Q: The target is the S4 RNA-binding domain of Escherichia coli ribosomal small subunit pseudouridine synthase A: MRLDKFIAQQLGVSRAIAGREIRGNRVTVDGEIVRNAAFKLLPEHDVAYDGNPLAQQHGPRYFMLNKP

The starting antibody Fv, numbered sequentially along each chain, is: VH: QVQLQESGAGLVKPSETLSLTCGVAGGFDSDRIYSWIRQPPGKGLEWIGEIEIGTSPKYNPSLKSRVTISVDTSKSQFSLKLSSVTAADTAVYYCARDDDIDGDTIPAAYWGQGTLVTVSS VL: DIQMTQSPSILSASVGDRVTITCRASQSVFGFLAWYQQKPGKAPTLVIYDASSLASGVPSRFSGTESGTEFTLTISSLQPDDFATYYCQQYAFKPFTFGQGTKLEIK

Modelled complex:
């Protein structure tokens, strides 16, 4: 799955907004900042948004929408 | 090079279902978003909805109860069905695909030529 | 839904003029704003994305700006090929919405 697609689903935002968050250094994969919206996300990758882990399952994403 | 082309009946009777297919020459890209947009004659554009392979379609709430968007990956086609049509549904219908420019997703960056669907008795 | 309001609805101008079309969003769209050009009988084509970025193959006389919820499309020296209808579109939040259009006509 593309990283921007995953972030869009997790945050409940458009793919365009997710891409901006990724390029804004807000997303890490296995502890490293990833700026490539097209990054191929694998099931074993650990994804975090502003340091908060994102599970590869549906979670509480509404509180994320209030950021910047 | 991707090319999109709409096809389907150009005349639909009131209360029936409008049905269109968009052929995607150059093949589907599972990382892209495919959408339907319509334009009543002499008027502006309305986003109907979109689909991404492997996800549920998303619809304009104004049409959600009447619209279905689906894909056939084996034929590189996606479709629109709009049920219970009235004269207000007469429009040019476009299919479209997003683009990825410098990591930005740009919806409706590529358009088909459009097909007029008239709802008339 | 985010309403996109364009002004003017019709703009008459001559070749060589500098023209500006305005699009106002009813709330913040975070710069996720596109401009499309449409000629009679044709599909729209992308001119500007990300509020100010020029699409591939679009002449440099086209430019876009953003100030809060107000967006502009400017053509610095109008050419015959530029007479068309222009639409803005926000793509931040679904449903994605278009402005009602601005018809740019020869004076």
């Amino acid at each position: 799955m593309r990283l921007d697609k995953f972030i869009a689903q997790q945050l409940g935002v458009s793919r365009a907004i997710a891409g901006r968050e990724i390029r804004g250094n807000r997303v890490t994969v296995d502890g490293e900042i990833v700026r490539n919206a097209a990054f191929k996300l694998l099931p074993e990758h650990d994804v975090a948004y502003d340091g908060n882990p994102l599970a590869q399952q549906h979670g509480p994403r509404y509180f994320m929408l209030n950021k910047p | 090079q991707v090319q999109l082309q709409e096809s389907g009946a150009g005349l639909v009777k009131p209360s029936e279902t409008l049905s269109l297919t968009c052929g995607v020459a150059g093949g589907f890209d599972s990382d892209r978003i495919y959408s339907w947009i319509r334009q009543p004659p002499g008027k502006g554009l309305e986003w109907i909805g979109e689909i991404e392979i492997g996800t549920s379609p998303k619809y304009n709430p104004s049409l959600k109860s009447r619209v279905t968007i689906s894909v056939d990956t084996s034929k590189s086609q996606f479709s629109l069905k709009l049920s219970s049509v009235t004269a207000a549904d007469t429009a040019v219908y476009y299919c479209a695909r997003d683009d990825d420019i410098d990591g930005d997703t740009i919806p409706a960056a590529y358009w088909g030529q459009g097909t007029l669907v008239t709802v008339s008795s | 839904d985010i309403q996109m309001t364009q002004s003017p609805s019709i703009l008459s101008a001559s070749v060589g003029d500098r023209v500006t079309i305005t699009c106002r969003a009813s709330q913040s769209v975070f710069g996720f704003l596109a401009w499309y050009q449409q000629k009679p009988g044709k599909a729209p084509t992308l001119v500007i994305y990300d509020a100010s970025s020029l699409a591939s193959g679009v002449p440099s006389r086209f430019s876009g700006t953003e100030s809060g919820t107000e967006f502009t499309l400017t053509i610095s020296s109008l050419q015959p090929d530029d007479f068309a209808t222009y639409y803005c579109q926000q793509y931040a939040f679904k449903p994605f919405t278009f402005g009602q259009g601005t018809k740019l006509e020869i004076k």

A: All structures and effects on binding here are computed by a model, not measured.

Q: What comes of VH Ile33Thr, Glu52Ser and Thr55Gly with VL Phe96His?

A: The starting Fv has no reliable placement on the target, so the old contacts are unknown. This design is expected to hurt. Its placement is also uncertain, leaving no structural explanation, and the start remains the incumbent.

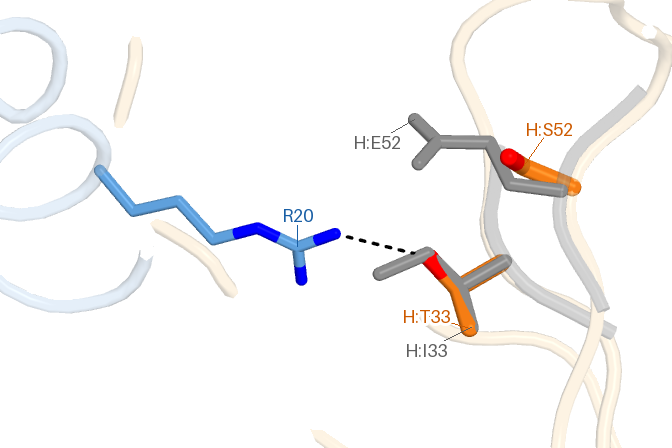
VH Glu52Ser and Ile33Thr near target Arg20, with the old binder overlaid on the new pose, old side chains gray, new ones orange and target residues blue. The close-ups each come from a single predicted structure, whose polar contacts are dashed; the description keeps to bonds found in a majority of the models.

Q: How about VH Arg32Tyr, Asp100Tyr and Thr105Asp?

A: Again there are no dependable old contacts. These mutations are also expected to hurt, and the model still cannot settle on a pose.

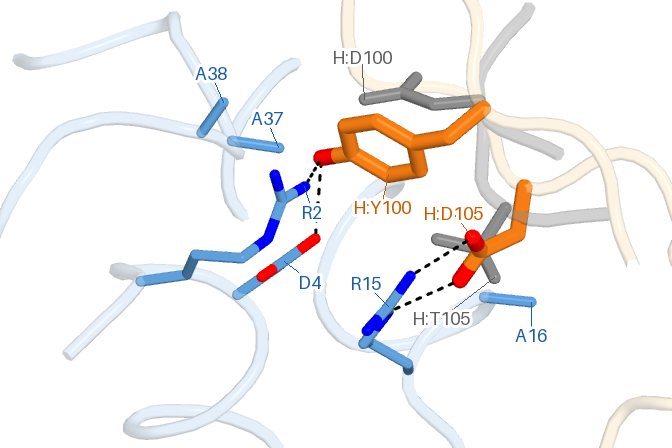
VH Asp100Tyr and Thr105Asp with target Arg2, Asp4, Arg15 and Ala16.

Q: And VH Glu52Ser and Thr55Gly with VL Lys94Tyr?

A: From the same uncertain start, this combination is expected to help greatly, and it becomes the incumbent. VL Tyr94 rests against target Ser14, while VH Ser52 grazes target Lys5 and Arg15, and VH Gly55 just reaches target Gln9. Removing a lysine may suit this positively charged surface, and small residues may give it room. The same VH mutations did not suffice in the first design, but no mutation is isolated.

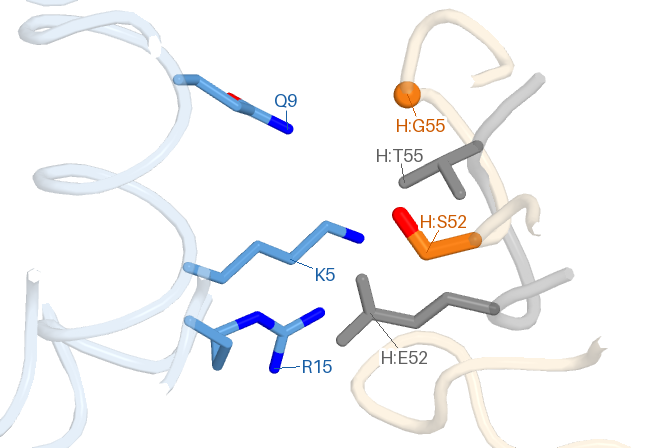
VH Glu52Ser and Thr55Gly with target Lys5, Gln9 and Arg15.

Q: What about VH Asp31Trp with VL Phe30Glu, Phe32Leu and Phe96Tyr?

A: VH Asp31 lies against target Arg2, hydrogen-bonds to that residue's backbone and forms a salt bridge with target Lys40. Its own backbone bonds to target Arg15. VL Phe30 and Phe32 cover target Ile17 and Arg20, with Phe32 also reaching target Ala16, and VL Phe96 meets target Ser14. The design is expected to hurt badly and is dropped. It has no reliable pose, perhaps because it disturbs charge pairing and hydrophobic packing together.

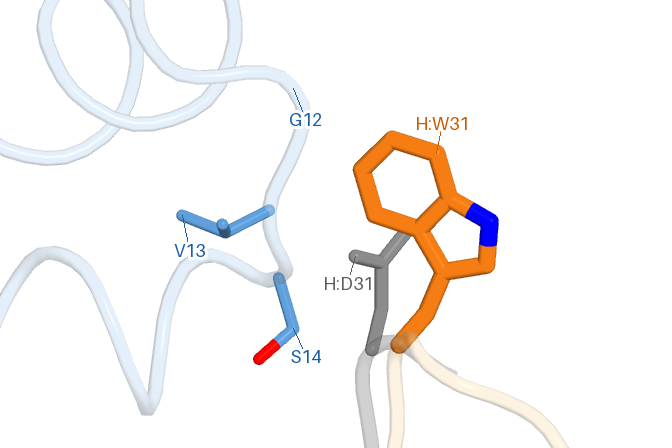
VH Asp31Trp near target Gly12, Val13 and Ser14, with the old binder overlaid on the new pose.

Q: Suppose the mutations are VH Ser30Trp and Asp31Gln with VL Tyr94Gln?

A: The VH Ser30 backbone bonds to target Lys5, VH Asp31 engages target Arg2, Arg15 and Lys40, and VL Tyr94 touches target Ser14. Replacing them is expected to hurt severely. The placement becomes uncertain, and losing the acid or the aromatic ring could contribute, as could the added bulk.

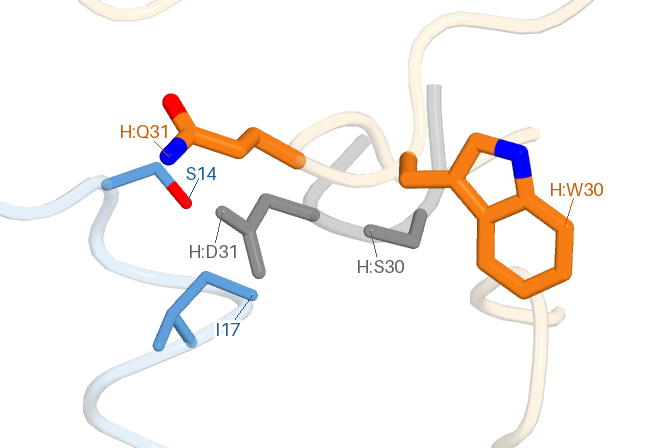
VH Asp31Gln and Ser30Trp near target Ser14 and Ile17, with the old binder overlaid on the new pose.

Q: How does VH Thr105Glu fare with VL Phe32Asp and Phe96Gln?

A: VH Thr105 only brushes target Asp4 and Arg15, whereas the VL rings cover target Ser14, Ala16, Ile17 and Arg20. This is expected to hurt a great deal. No clear pose emerges, plausibly because polar side chains are poor partners for the target's nonpolar Ala16 and Ile17.

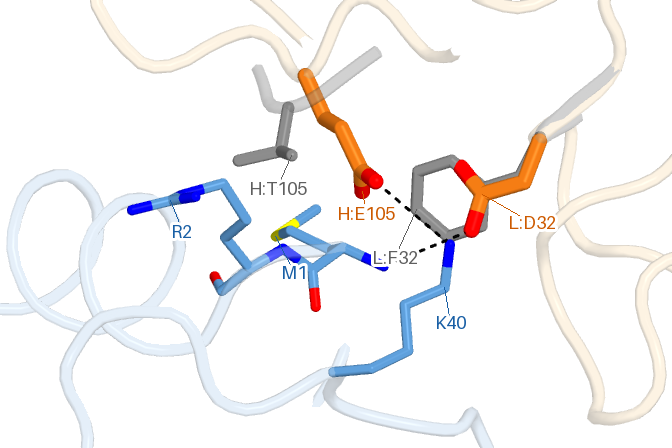
VH Thr105Glu and VL Phe32Asp with target Met1, Arg2 and Lys40, the old binder overlaid on the new pose.

Q: What of VH Asp31Glu, Ser52Glu, Gly55His and Gly103Tyr?

A: Apart from VH Asp31, these make only glancing contacts: VH Ser52 with target Lys5 and Arg15, VH Gly55 with target Gln9, and VH Gly103 with target Arg2, Arg23 and Ala37. The set is expected to hurt greatly, and the pose is no longer dependable. Every replacement is larger, so crowding may be responsible even though VH position 31 keeps its charge.

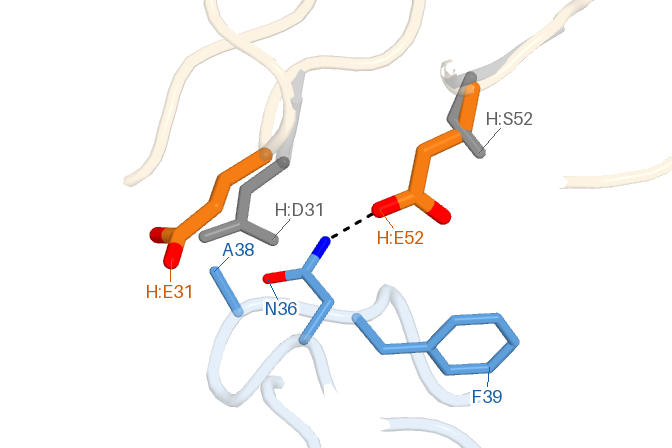
VH Asp31Glu and Ser52Glu near target Asn36, Ala38 and Phe39, with the old binder overlaid on the new pose.

Q: And VH Ile33Asp and Asp104Arg with VL Val29Ile and Phe93Tyr?

A: VH Ile33 leans on target Arg15, and VH Asp104 forms a salt bridge with target Arg23. VL Phe93 touches target Ile17, while VL Val29 has no consistent contact. The design is expected to help and takes over as incumbent. VH Asp33 now pairs with the charge of target Arg15, VL Tyr93 preserves the ring's packing, and VL Ile29 stays out of contact. VH Arg104 lies against target Arg23 despite their like charges. The new salt bridge and packing may outweigh that repulsion, but their shares cannot be separated.

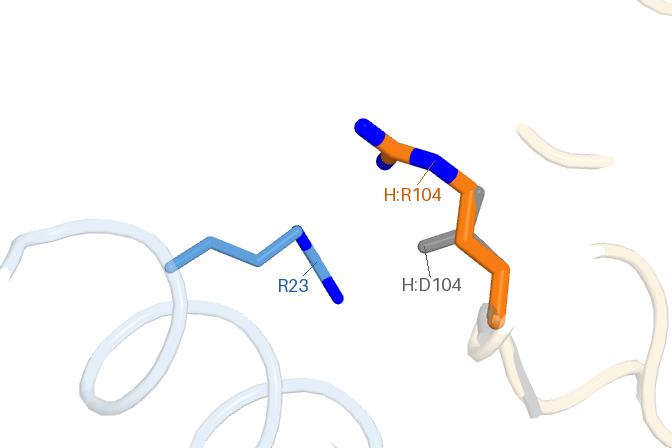
VH Asp104Arg beside target Arg23.

Q: What happens with VH Asp31Gln plus VL Phe32Val and Tyr91Leu?

A: VH Asp31 contacts target Arg2 and Arg15. Both VL rings sit against target Ala16, with VL Phe32 extending over target Ile17 and Arg20. These mutations are expected to hurt badly. The model loses its clear placement, perhaps because smaller aliphatic groups cannot fill the rings' space, or because the acid is gone.

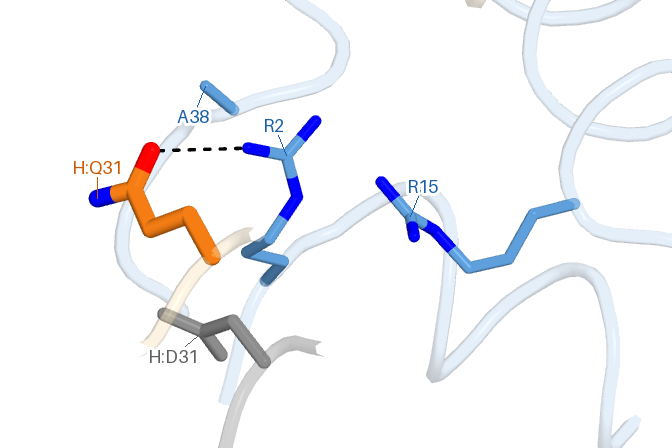
VH Asp31Gln with target Arg2, Arg15 and Ala38.

Q: How about VH Ile53Asp with VL Phe30Leu and Ala55His?

A: The VH Ile53 backbone bonds to target Lys5, VL Phe30 covers target Ile17 and Arg20, and VL Ala55 has no lasting contact. This is expected to help slightly, enough to make it the incumbent. VH Asp53 and VL Leu30 keep those contacts, and VL His55 adds none. Elsewhere, VH Asp100 settles against target Arg2 and VH Thr105 against target Ala16. A subtly closer fit or the extra negative charge could explain the small gain.

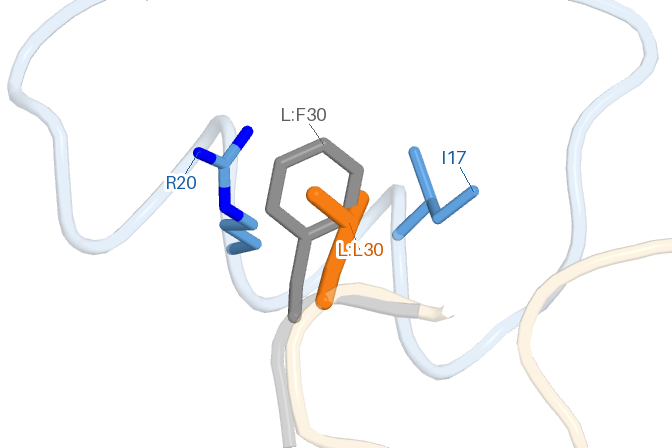
VL Phe30Leu with target Ile17 and Arg20.

Q: What do VH Ser30Arg and Asp100Trp do alongside VL Leu30Tyr?

A: VH Ser30 bonds through its backbone to target Lys5. VH Asp100 forms a salt bridge with target Arg2 but sits near target Asp4, and VL Leu30 touches target Ile17 and Arg20. Little difference is expected, so the incumbent stays. VH Arg30 and VL Tyr30 retain the old contacts, while VH Trp100 meets target Arg2 without a salt bridge. VH Thr105 trades packing on target Ala16 for a hydrogen bond to target Asp4, and VH Arg32 is no longer close to target Arg2 and Arg15. Gains and losses may cancel.

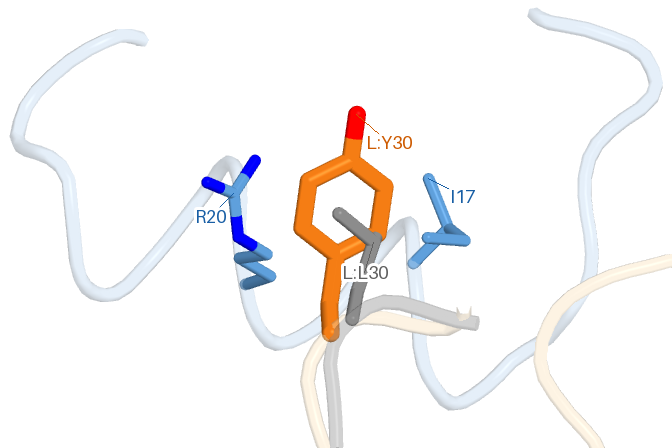
VL Leu30Tyr with target Ile17 and Arg20.

Q: And VH Ser30Asp and Asp53Leu with VL Leu30Ile?

A: Both VH residues use their backbones to bond to target Lys5, and VL Leu30 rests on target Ile17 and Arg20. The design is expected to hurt. Those contacts survive, and the backbones of VL Ile30 and Tyr91 gain bonds to target Arg20 and Ser14, respectively. However, VH Asp31 loses its bond to the target Arg2 backbone and VH Asp100 its packing there, so a looser fit at that arginine may be the cost.

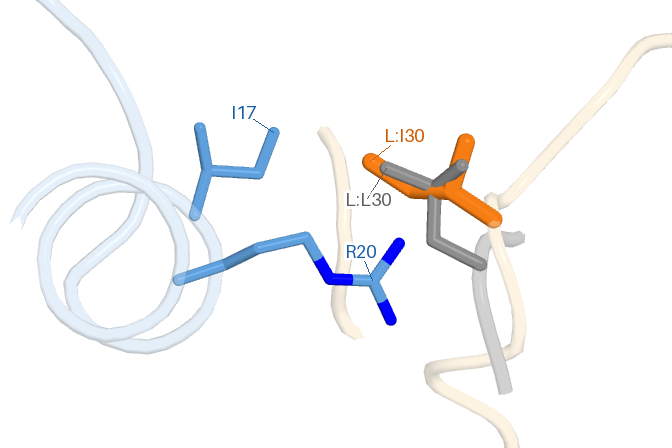
VL Leu30Ile with target Ile17 and Arg20.

Q: What about VH Asp33Ile, Ser52Glu and Arg104Glu with VL Leu30Phe?

A: VH Asp33 pairs with target Arg15, VH Ser52 skims target Lys5 and Gln9, VH Arg104 adjoins target Arg23, and VL Leu30 covers target Ile17 and Arg20. Together the mutations are expected to hurt greatly. Yet salt bridges appear from VH Glu52, Glu104 and Asp31 to target Arg15, Arg23 and Arg2, respectively. Meanwhile VH Ile33 offers only packing, VL Phe30 holds target Arg20 but not Ile17, and the backbone-mediated hydrogen bonds of VH Ser30 and Asp31 disappear. Added charge pairs apparently cannot make up for a poorly seated CDR-H1 loop.

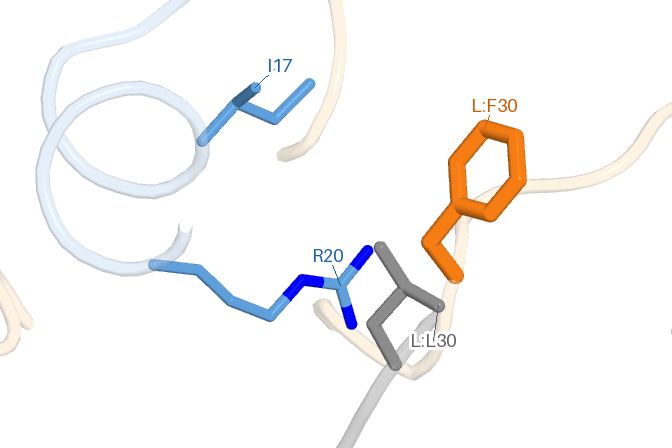
VL Leu30Phe with target Ile17 and Arg20.

Q: How do VH Asp31Gln, Asp53Trp, Gly54Ser and Gly103Trp fare?

A: VH Asp31 engages target Met1, Arg2 and Arg15. The VH Asp53 and Gly103 backbones bond to target Lys5 and Arg23, respectively, and VH Gly54 grazes target Gln9. This design is expected to hurt severely. VH Gln31 keeps only packing against target Arg2, VH Trp53 and Ser54 make no consistent contact, and VH Ser30 loses its bond to target Lys5. VH Trp103 meets target Gly19 and Arg23, and VH Asp33 and Asp98 gain salt bridges, but the lost hydrogen bonds seem to matter more.

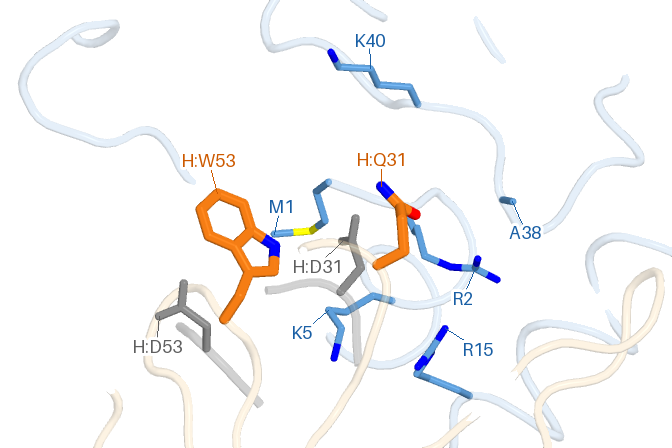
VH Asp31Gln and Asp53Trp with target Met1, Arg2, Lys5 and Arg15.

Q: Suppose VH Asp33Asn comes with VL Ser53Asn, His55Leu and Tyr94Phe?

A: VH Asp33 has its salt bridge to target Arg15, VL Tyr94 touches target Ser14, and the other VL residues have no regular partner. The expected effect is about neutral, and the incumbent is kept. VH Asn33 hardly reaches target Arg15, while VL Phe94 spreads over target Val13 and Ser14. VL Asn53 and Leu55 remain out of contact, and VH Arg104 and VL Leu30 lose some packing. Either the salt bridge is dispensable or another change compensates.

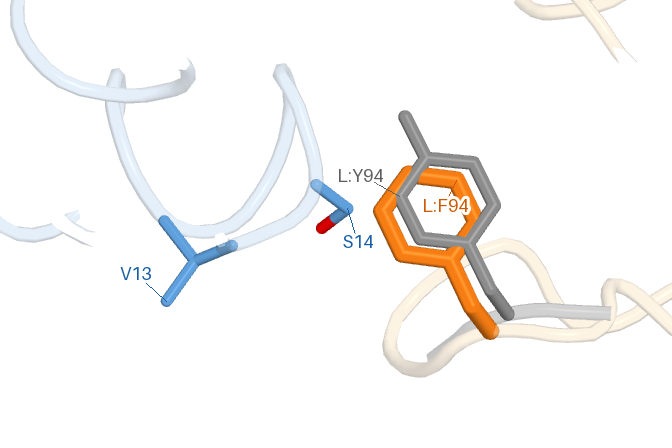
VL Tyr94Phe with target Val13 and Ser14.

Q: What comes of VH Asp31Gln, Asp100Gln and Gly103Gln with VL Phe32Val?

A: Both VH acids engage target Arg2, with VH Asp31 also reaching target Met1 and Arg15. The VH Gly103 backbone bonds to target Arg23, and VL Phe32 spans target Ala16, Ile17 and Arg20. The combination is expected to hurt a great deal. VH Gln31 and Gln100 hydrogen-bond to target Arg2, VH Gln103 adds bonds to target Asn36 and Ala37, and VL gains polar contacts with target Arg20. These probably fail to replace the VH Asp100 salt bridge, the CDR-H1 backbone bonds and the cover over target Ala16, which VL Val32 misses.

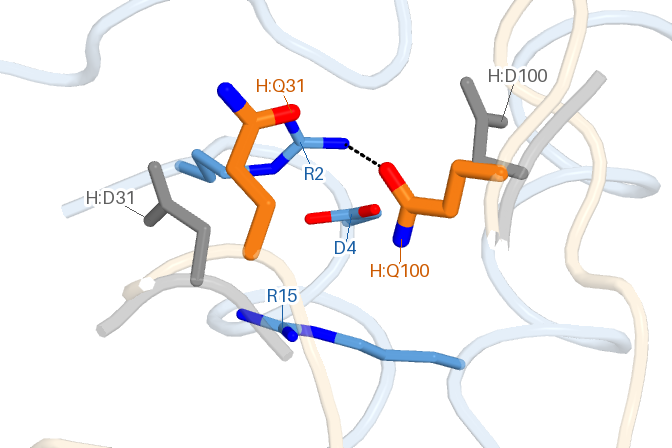
VH Asp31Gln and Asp100Gln near target Arg2, Asp4 and Arg15, with the old binder overlaid on the new pose.

Q: Which design is best overall?

A: The incumbent, which is predicted to bind far better than the start and has a confidently modelled interface. It carries VH Ile33Asp, Glu52Ser, Ile53Asp, Thr55Gly and Asp104Arg, with VL Val29Ile, Phe30Leu, Ala55His, Phe93Tyr and Lys94Tyr.

Its sequence is: VH: QVQLQESGAGLVKPSETLSLTCGVAGGFDSDRDYSWIRQPPGKGLEWIGEISDGGSPKYNPSLKSRVTISVDTSKSQFSLKLSSVTAADTAVYYCARDDDIDGRTIPAAYWGQGTLVTVSS VL: DIQMTQSPSILSASVGDRVTITCRASQSILGFLAWYQQKPGKAPTLVIYDASSLHSGVPSRFSGTESGTEFTLTISSLQPDDFATYYCQQYAYYPFTFGQGTKLEIK

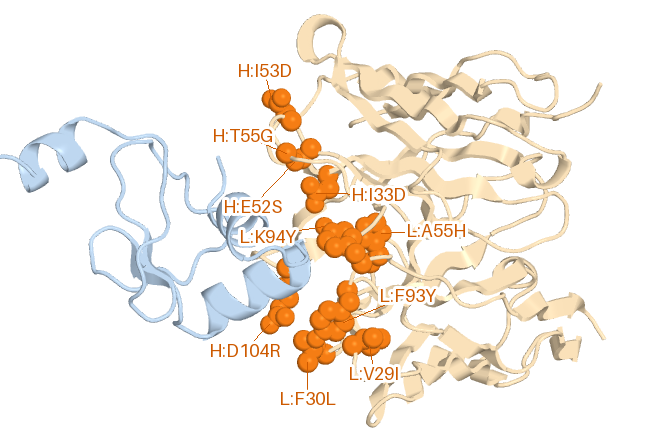
The whole final complex, with the target pale blue, the binder pale orange and side chains that differ from the start as orange spheres.

Q: So what does this target want from a binder?

A: The predictions favor short acidic VH side chains facing target Arg2 and Arg15, supported by backbone hydrogen bonds from VH positions 30 and 53 to target Lys5. VH Asp31 looks central: every design replacing it is expected to hurt greatly, though none changes it alone. VH Asp33 and Asp100 appear more negotiable, and VH positions 52 and 55 seem best kept small.

On VL, the predictions favor hydrophobic cover over target Ser14, Ala16, Ile17 and Arg20. That means phenylalanine at VL position 32, aromatic rings at 91, 93, 94 and 96, and leucine or an aromatic at 30. They argue against shrinking those rings or swapping them for charged or amide side chains, against crowding CDR-H2, and against adding salt bridges at the expense of CDR-H1's hydrogen bonds.